Minibinder variants against a bacterial ArsR family regulator

The target is a bacterial DNA-binding transcriptional regulator of the ArsR family.

Target sequence: MEQKTAIEAFAALAQETRLGVFRLLVQAGPDGLTAGDIAAHIGVPASTLSHHLGILERAGLLRSWRVQRQIYYATDYEGTRRLLAFLMEDCCRGLPELCGTALSDLVACCPKPTVDA

Starting binder sequence: SMAEIQQELERSFVKQAEELAREAGLTEQEKQMLKMVARQMAPLWAEVVRQRAEEPGGLSEEELEETLNTLRQIAYMFLKFGVAAELKAKQ

Predicted structure:
């Protein structure tokens, strides 16, 4: 992930309403919430929420899908993983003793044995 | 200045990482990894502040503080995610 892309994603989170929406969806888990449920909890007009959901989704932080007549939103797990991996991409260089933590598995800087099935 | 903001963010994030690691009973190796994640966030968060300050209209003092508070909450969330990942790997 490029630094510019990562900064844009963090900038998308760095707004009170958008952070509140993201935190709510993290707590809700992979089943997500409808736009109506989110709007009711956050307490903003639907048009304002739609704007914020679009920003977060374009940043790769949320995903959406349709169930019947409703659209659900949840955190985008792969987008979140890539941001965490970006934060760690250089941390093992010069500090090889850090390779052996679960977090080090997110980055390529730590050697991993090839595992045959 | 941006350098002062970055240094303050780093100190705050490293302290949060230490506290979270202690509360979760993480090993010293795991604690040092969380502290490194915290250090990596500080320059990125400073860059977010810089970009916001360069937008038309700039940042008022109130807007700056709100932005910093939001960024601290994001840092805490990622550090907690890291703690959860370390604990899950022990199972």
């Amino acid at each position: 992930m490029e630094q510019k892309t990562a900064i844009e994603a963090f900038a998308a989170l760095a707004q009170e309403t958008r952070l509140g929406v993201f935190r709510l969806l993290v707590q809700a888990g992979p089943d997500g919430l409808t736009a109506g449920d989110i709007a009711a909890h956050i307490g903003v007009p639907a048009s304002t929420l739609s704007h914020h959901l679009g920003i977060l989704e374009r940043a790769g932080l949320l995903r959406s899908w349709r169930v019947q007549r409703q659209i659900y939103y949840a955190t985008d797990y792969e987008g979140t993983r890539r941001l965490l991996a970006f934060l760690m991409e250089d941390c093992c260089r010069g500090l090889p003793e850090l390779c052996g933590t679960a977090l080090s598995d997110l980055v390529a800087c730590c050697p991993k044995p090839t595992v045959d099935a | 200045s941006m350098a002062e903001i970055q240094q303050e963010l780093e100190r705050s994030f490293v302290k949060q990482a230490e506290e979270l690691a202690r509360e979760a009973g993480l090993t010293e190796q795991e604690k040092q990894m969380l502290k490194m994640v915290a250090r990596q966030m500080a320059p990125l968060w400073a860059e977010v502040v810089r970009q916001r300050a360069e937008e038309p209209g700039g940042l008022s003092e109130e807007e700056l503080e709100e932005t910093l508070n939001t960024l601290r909450q994001i840092a805490y969330m990622f550090l907690k995610f890291g703690v959860a990942a370390e604990l899950k790997a022990k199972q």

All structures and outcomes here come from computation, and none has been measured.

Round 1. G82V adds a branched side chain to binder helix 3, where glycine only grazes target L103. Once G82V is made, the predicted interaction with the target is undermined. The variant cannot be placed reliably, so contacts offer no explanation, though valine may need more room than this site has. The starting design remains the running best.

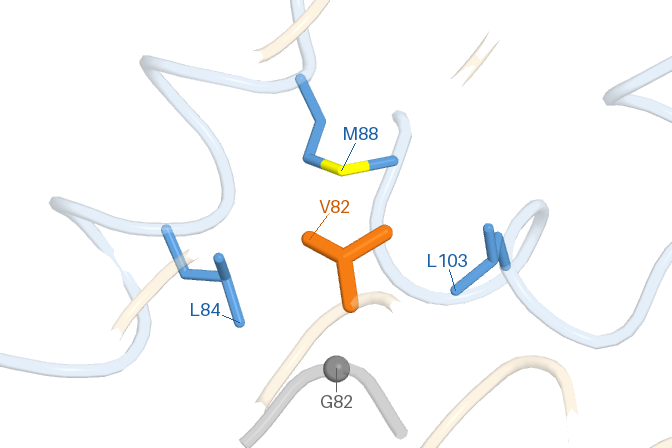
G82V is shown with the old residue in gray, the new one in orange, and target L84, M88 and L103 in blue. Throughout, dashed lines are the polar contacts of just the one model drawn; the description keeps to bonds found in a majority of the models.

Round 2. Q29N shortens a glutamine in binder helix 2 that hydrogen-bonds to the backbone of target E97 and rests against T101. Under Q29N, modelled binding is essentially unaffected. Asparagine only brushes target E97, L98 and T101. Binder E86 loses its hydrogen bond to target T101, while binder F81 gains contact with target V26. These hydrogen bonds seem to matter little, and Q29 stays.

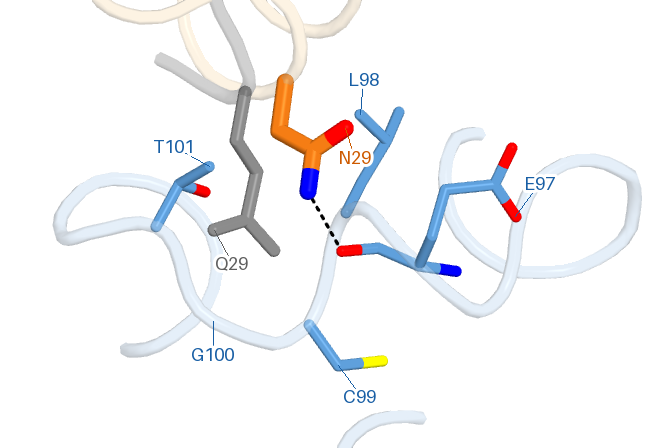
Q29N is shown beside the target stretch from E97 to T101.

Round 3. R52E reverses a charge in binder helix 2. The arginine hydrogen-bonds to the backbone of target A11 and A14 and leans on A14, close to the target's similarly charged R18. The R52E variant is predicted to bind less strongly and is dropped. No dependable binding arrangement emerges. Glutamate cannot donate hydrogen bonds to backbone carbonyls, which probably outweighs any relief of repulsion.

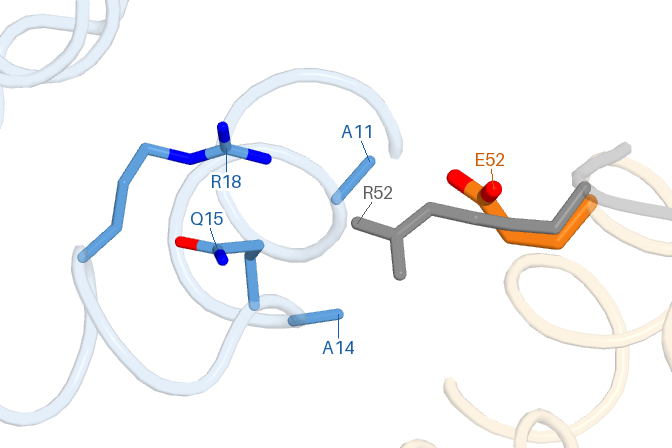
R52E is shown with target A11, A14, Q15 and R18.

Round 4. Q40K puts a positive charge in binder helix 2, where glutamine lies against target L87. The model says Q40K greatly strengthens the interface. Lysine keeps that contact, reaches target F86 and forms salt bridges with target E89 and D90. Elsewhere, binder I74 picks up target F10 and binder E86 stops resting on target T101. Lysine likely suits this spot because its hydrocarbon stem covers nonpolar residues while its tip meets the acids. This variant becomes the running best.

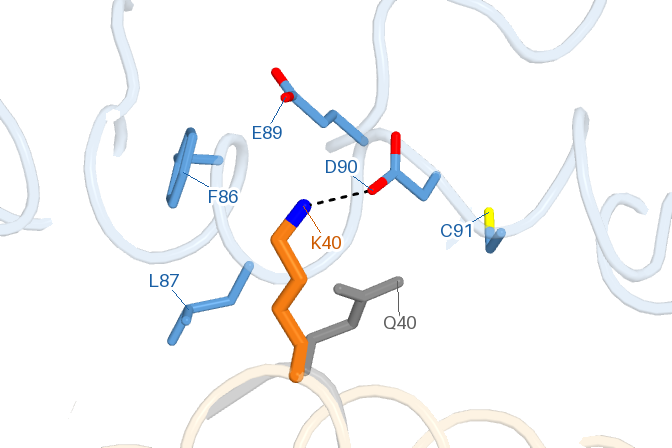
Q40K is shown among target F86, L87, E89 and D90.

Round 5. K40H exchanges that lysine, with its contacts to target F86 and L87 and salt bridges to E89 and D90, for histidine. The K40H variant's predicted binding falls far short of the running best. Its position on the target is uncertain. Histidine is shorter and mostly neutral, so, like glutamine, it presumably makes a poor partner for the acids. K40 stays.

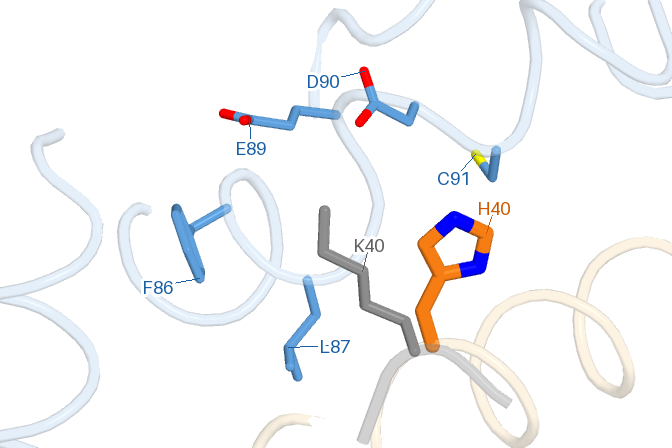
K40H is shown among target F86, L87, E89 and D90.

Round 6. A85M enlarges an alanine in binder helix 3 that touches target L103. Once A85M is made, the computed interaction is weakened. Methionine touches both L103 and L106 of the target, but binder K40 loses its salt bridge to target E89. The extra bulk may disturb a more valuable interaction than it adds, and A85 is retained.

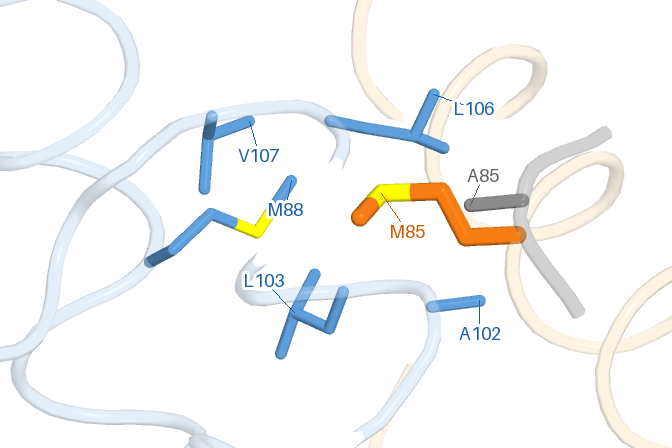
A85M is shown near target M88, L103 and L106, with the old binder overlaid on the new pose.

Round 7. M36F introduces a ring in binder helix 2, where methionine contacts target C91 and L95. Under M36F, predicted binding is worse. Phenylalanine keeps those partners and adds target M88, D90 and L98, and binder Q29 meets target T101. However, binder K40 loses target F86 and the E89 salt bridge, and binder I74 loses target F10. The rigid ring may fit locally at the expense of the wider interface. M36 stays.

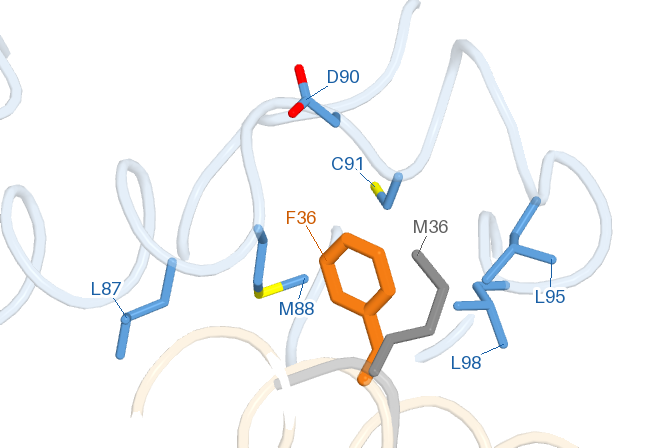
M36F is shown with target M88, D90, C91, L95 and L98.

Round 8. R52E is now tried in the design carrying K40, where the binder's arginine hydrogen-bonds to the backbone of target A14. This variant is expected to bind much less strongly and is set aside. Again the model finds no convincing placement, which suggests that the salt bridges at binder position 40 cannot make up for an acid here.

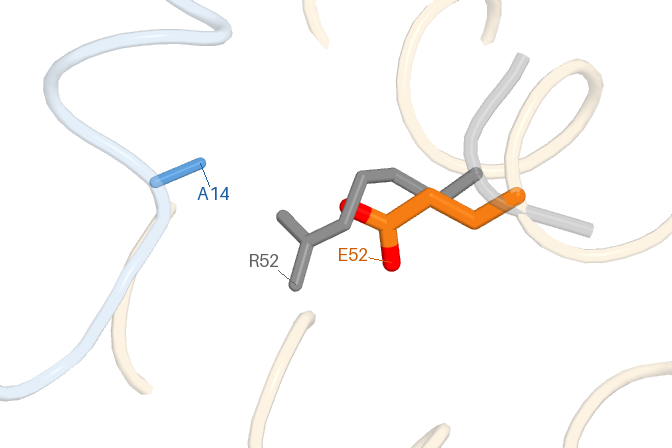
R52E is shown beside target A14, with the variant overlaid on the earlier design's pose.

Round 9. F81Q replaces a ring in binder helix 3, here resting on target T80, with a polar amide. The model says F81Q severely weakens the interface. Glutamine only skims target V26, T80 and L84, and binder I74 loses target F10. Binder K40 gains a hydrogen bond to the backbone of target F86, and binder E86 touches target T101, but these apparently cannot offset the lost nonpolar packing. F81 is kept.

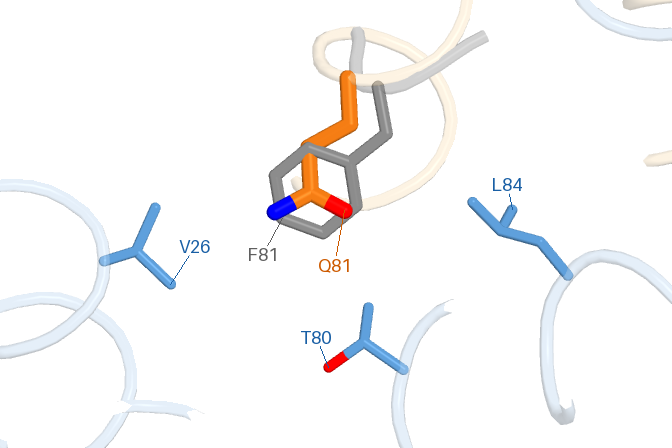
F81Q is shown with target V26, T80 and L84.

Round 10. V37M lengthens a side chain in binder helix 2 that sits against target L87. The V37M variant's modelled binding outperforms the running best. Methionine spans target L87 and M88, so its longer, flexible chain probably fills this nonpolar space more completely. V37M is carried forward with Q40K.

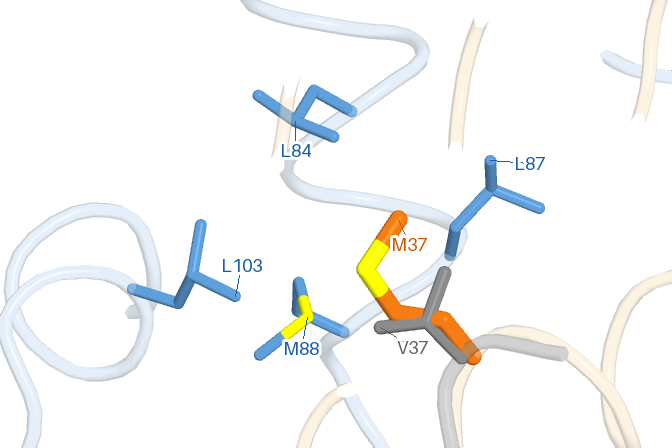
V37M is shown with target L84, L87, M88 and L103.

Round 11. W45M swaps a tryptophan in binder helix 2, in contact with target F10, for methionine. Once W45M is made, the predicted interaction is greatly strengthened. Methionine still meets target F10, and binder M41 now does too, while binder Q73 loses its packing against target R23. Removing the bulky ring plausibly lets the binder settle around target F10. W45M joins the running best.

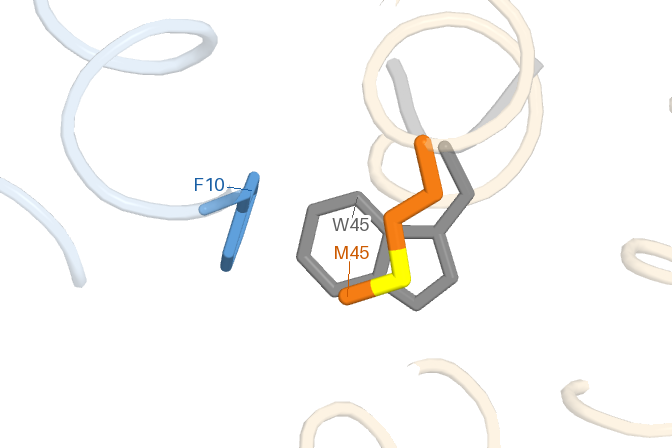
W45M is shown beside target F10.

Round 12. Q32R places arginine in binder helix 2, where glutamine makes only glancing contact with target L98. Under Q32R, computed binding is about the same. Arginine finds no lasting partner on the target, so this position seems peripheral. The replacement is not kept.

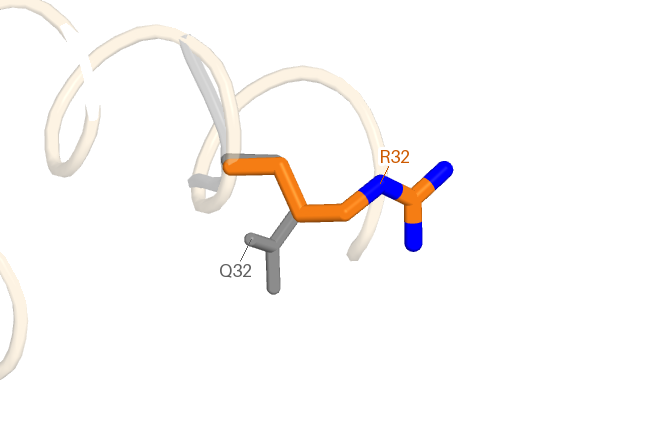
Q32R is shown with the old binder overlaid on the new pose and no target residue near enough to draw.

Round 13. E86F puts a ring in place of a glutamate in binder helix 3 that now has no consistent target contact. The E86F variant is predicted to bind about as strongly as the running best. Phenylalanine reaches target M88, but perhaps buries too little surface to matter. The binder keeps E86.

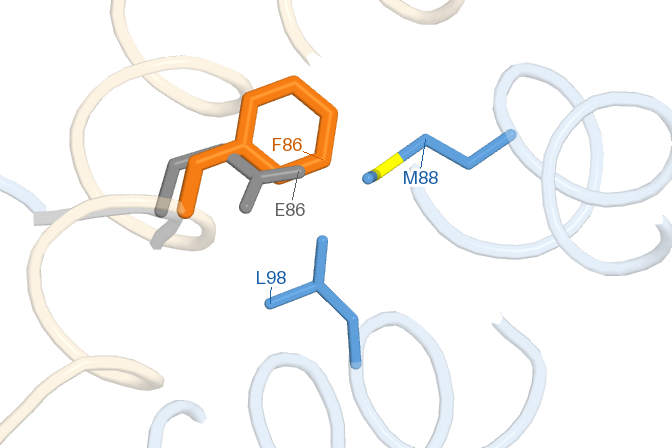
E86F is shown near target M88 and L98, with the old binder overlaid on the new pose.

Round 14. Q73E adds a negative charge in binder helix 3, where glutamine lies along target L19 and hydrogen-bonds to target R23. The model says Q73E leaves the interface about as strong as before. Glutamate keeps the L19 contact and forms a salt bridge with R23. The cost of drawing a charge out of water may cancel the added attraction. Q73 stays.

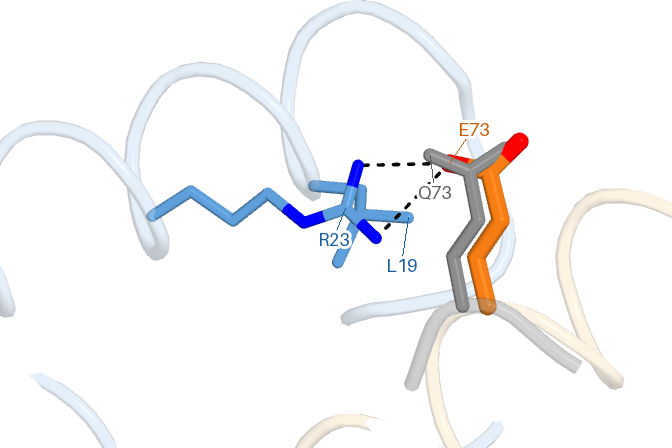
Q73E is shown with target L19 and R23.

Round 15. M45E sets an acid where the binder's methionine meets target F10. The M45E variant's predicted binding underperforms the running best by a wide margin. Glutamate holds no stable contact, and the binder shifts. Binder M33, V48 and I74 lose target C91, F10 and A14 respectively, while binder Q29, Q32 and K40 come to rest on target E97, L95 and E89. Burying a charge beside the nonpolar ring is probably too costly, and M45 stays.

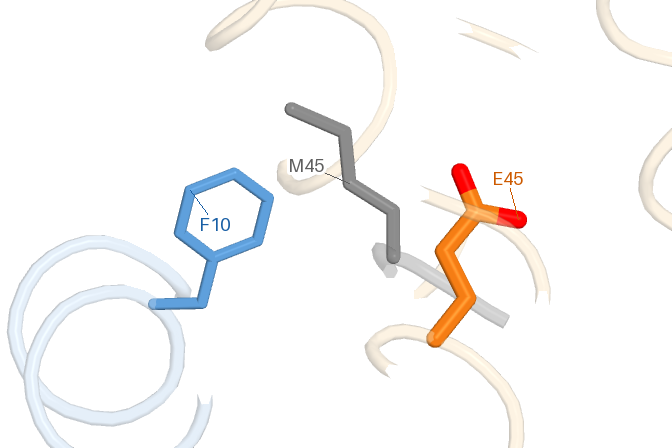
M45E is shown beside target F10.

Round 16. E47N shortens and neutralizes a residue in binder helix 2 that touches target I7. Once E47N is made, the modelled interaction is preserved much as in the running best. Asparagine also touches I7, suggesting that this contact needs no charge. E47 is retained.

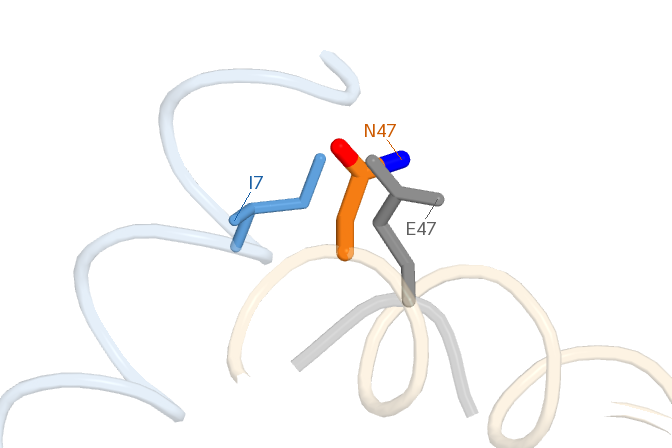
E47N is shown beside target I7.

Round 17. M45S trades the binder methionine facing target F10 for a small polar residue. Under M45S, predicted binding is largely unaffected. Serine scarcely reaches F10, while binder K40 and L44 gain packing against target E89 and A6 respectively. Since serine does about as well as methionine, the gain in round 11 likely comes from removing tryptophan's bulk, and the loss in round 15 from adding charge. The running best keeps M45.

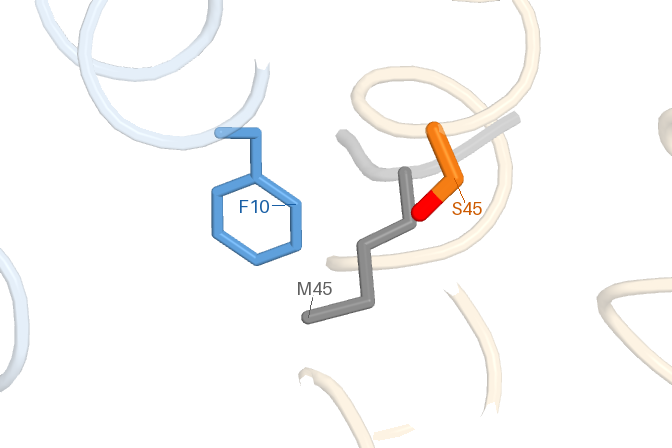
M45S is shown beside target F10.

Round 18. I74T puts a smaller, more polar residue in binder helix 3, where isoleucine contacts target F10, L13, A14 and L19. The I74T variant is expected to bind about as strongly. Threonine retains only target F10 and L13, and binder A89 gains target L98. The remaining packing may be enough, but the replacement is not carried forward.

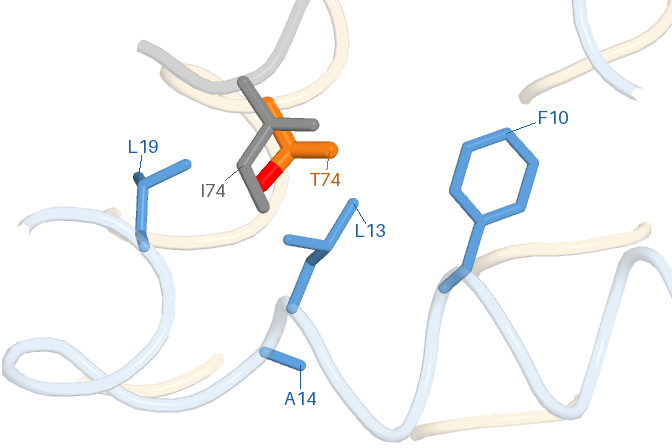
I74T is shown with target F10, L13, A14 and L19.

The best design overall is V37M/Q40K/W45M, with a confidently modelled interface and far better predicted binding than the start.

Final binder sequence: SMAEIQQELERSFVKQAEELAREAGLTEQEKQMLKMMARKMAPLMAEVVRQRAEEPGGLSEEELEETLNTLRQIAYMFLKFGVAAELKAKQ

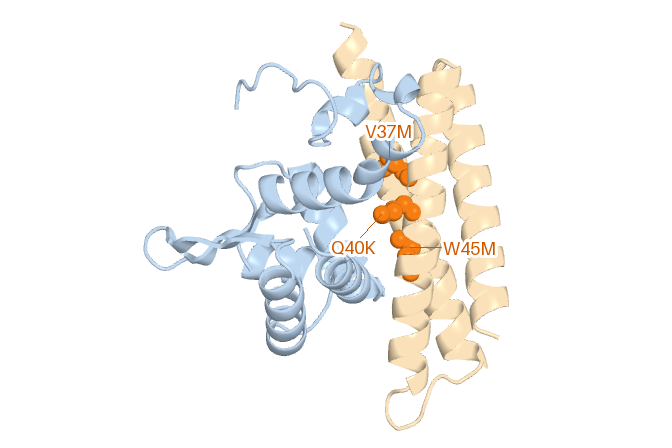
The whole final complex is shown with the target in pale blue, the binder in pale orange and the V37M/Q40K/W45M side chains as orange spheres.

The predictions favor a largely nonpolar face on binder helices 2 and 3, supported by well-placed positive residues. Lysine at binder position 40 pairs with target E89 and D90, and arginine at 52 donates hydrogen bonds to the target backbone at A11 and A14. Flexible methionines at binder 33, 36 and 37 cover the target patch around L87, M88 and C91. Binder M41, L44, V48, I74 and F78 surround target F10, although only position 74 of these is varied, and it tolerates threonine. Binder position 45 does best with an uncharged side chain smaller than tryptophan, and position 81 prefers phenylalanine to glutamine.

The predictions disfavor glutamate at binder 45 or 52, glutamine or histidine at 40, and the bulkier residues tried at 36, 82 and 85. The replacements tried at binder 29, 32, 47, 73 and 86 make little difference. In these models, extra local contact is a poor trade when it comes with the loss of a salt bridge from binder K40.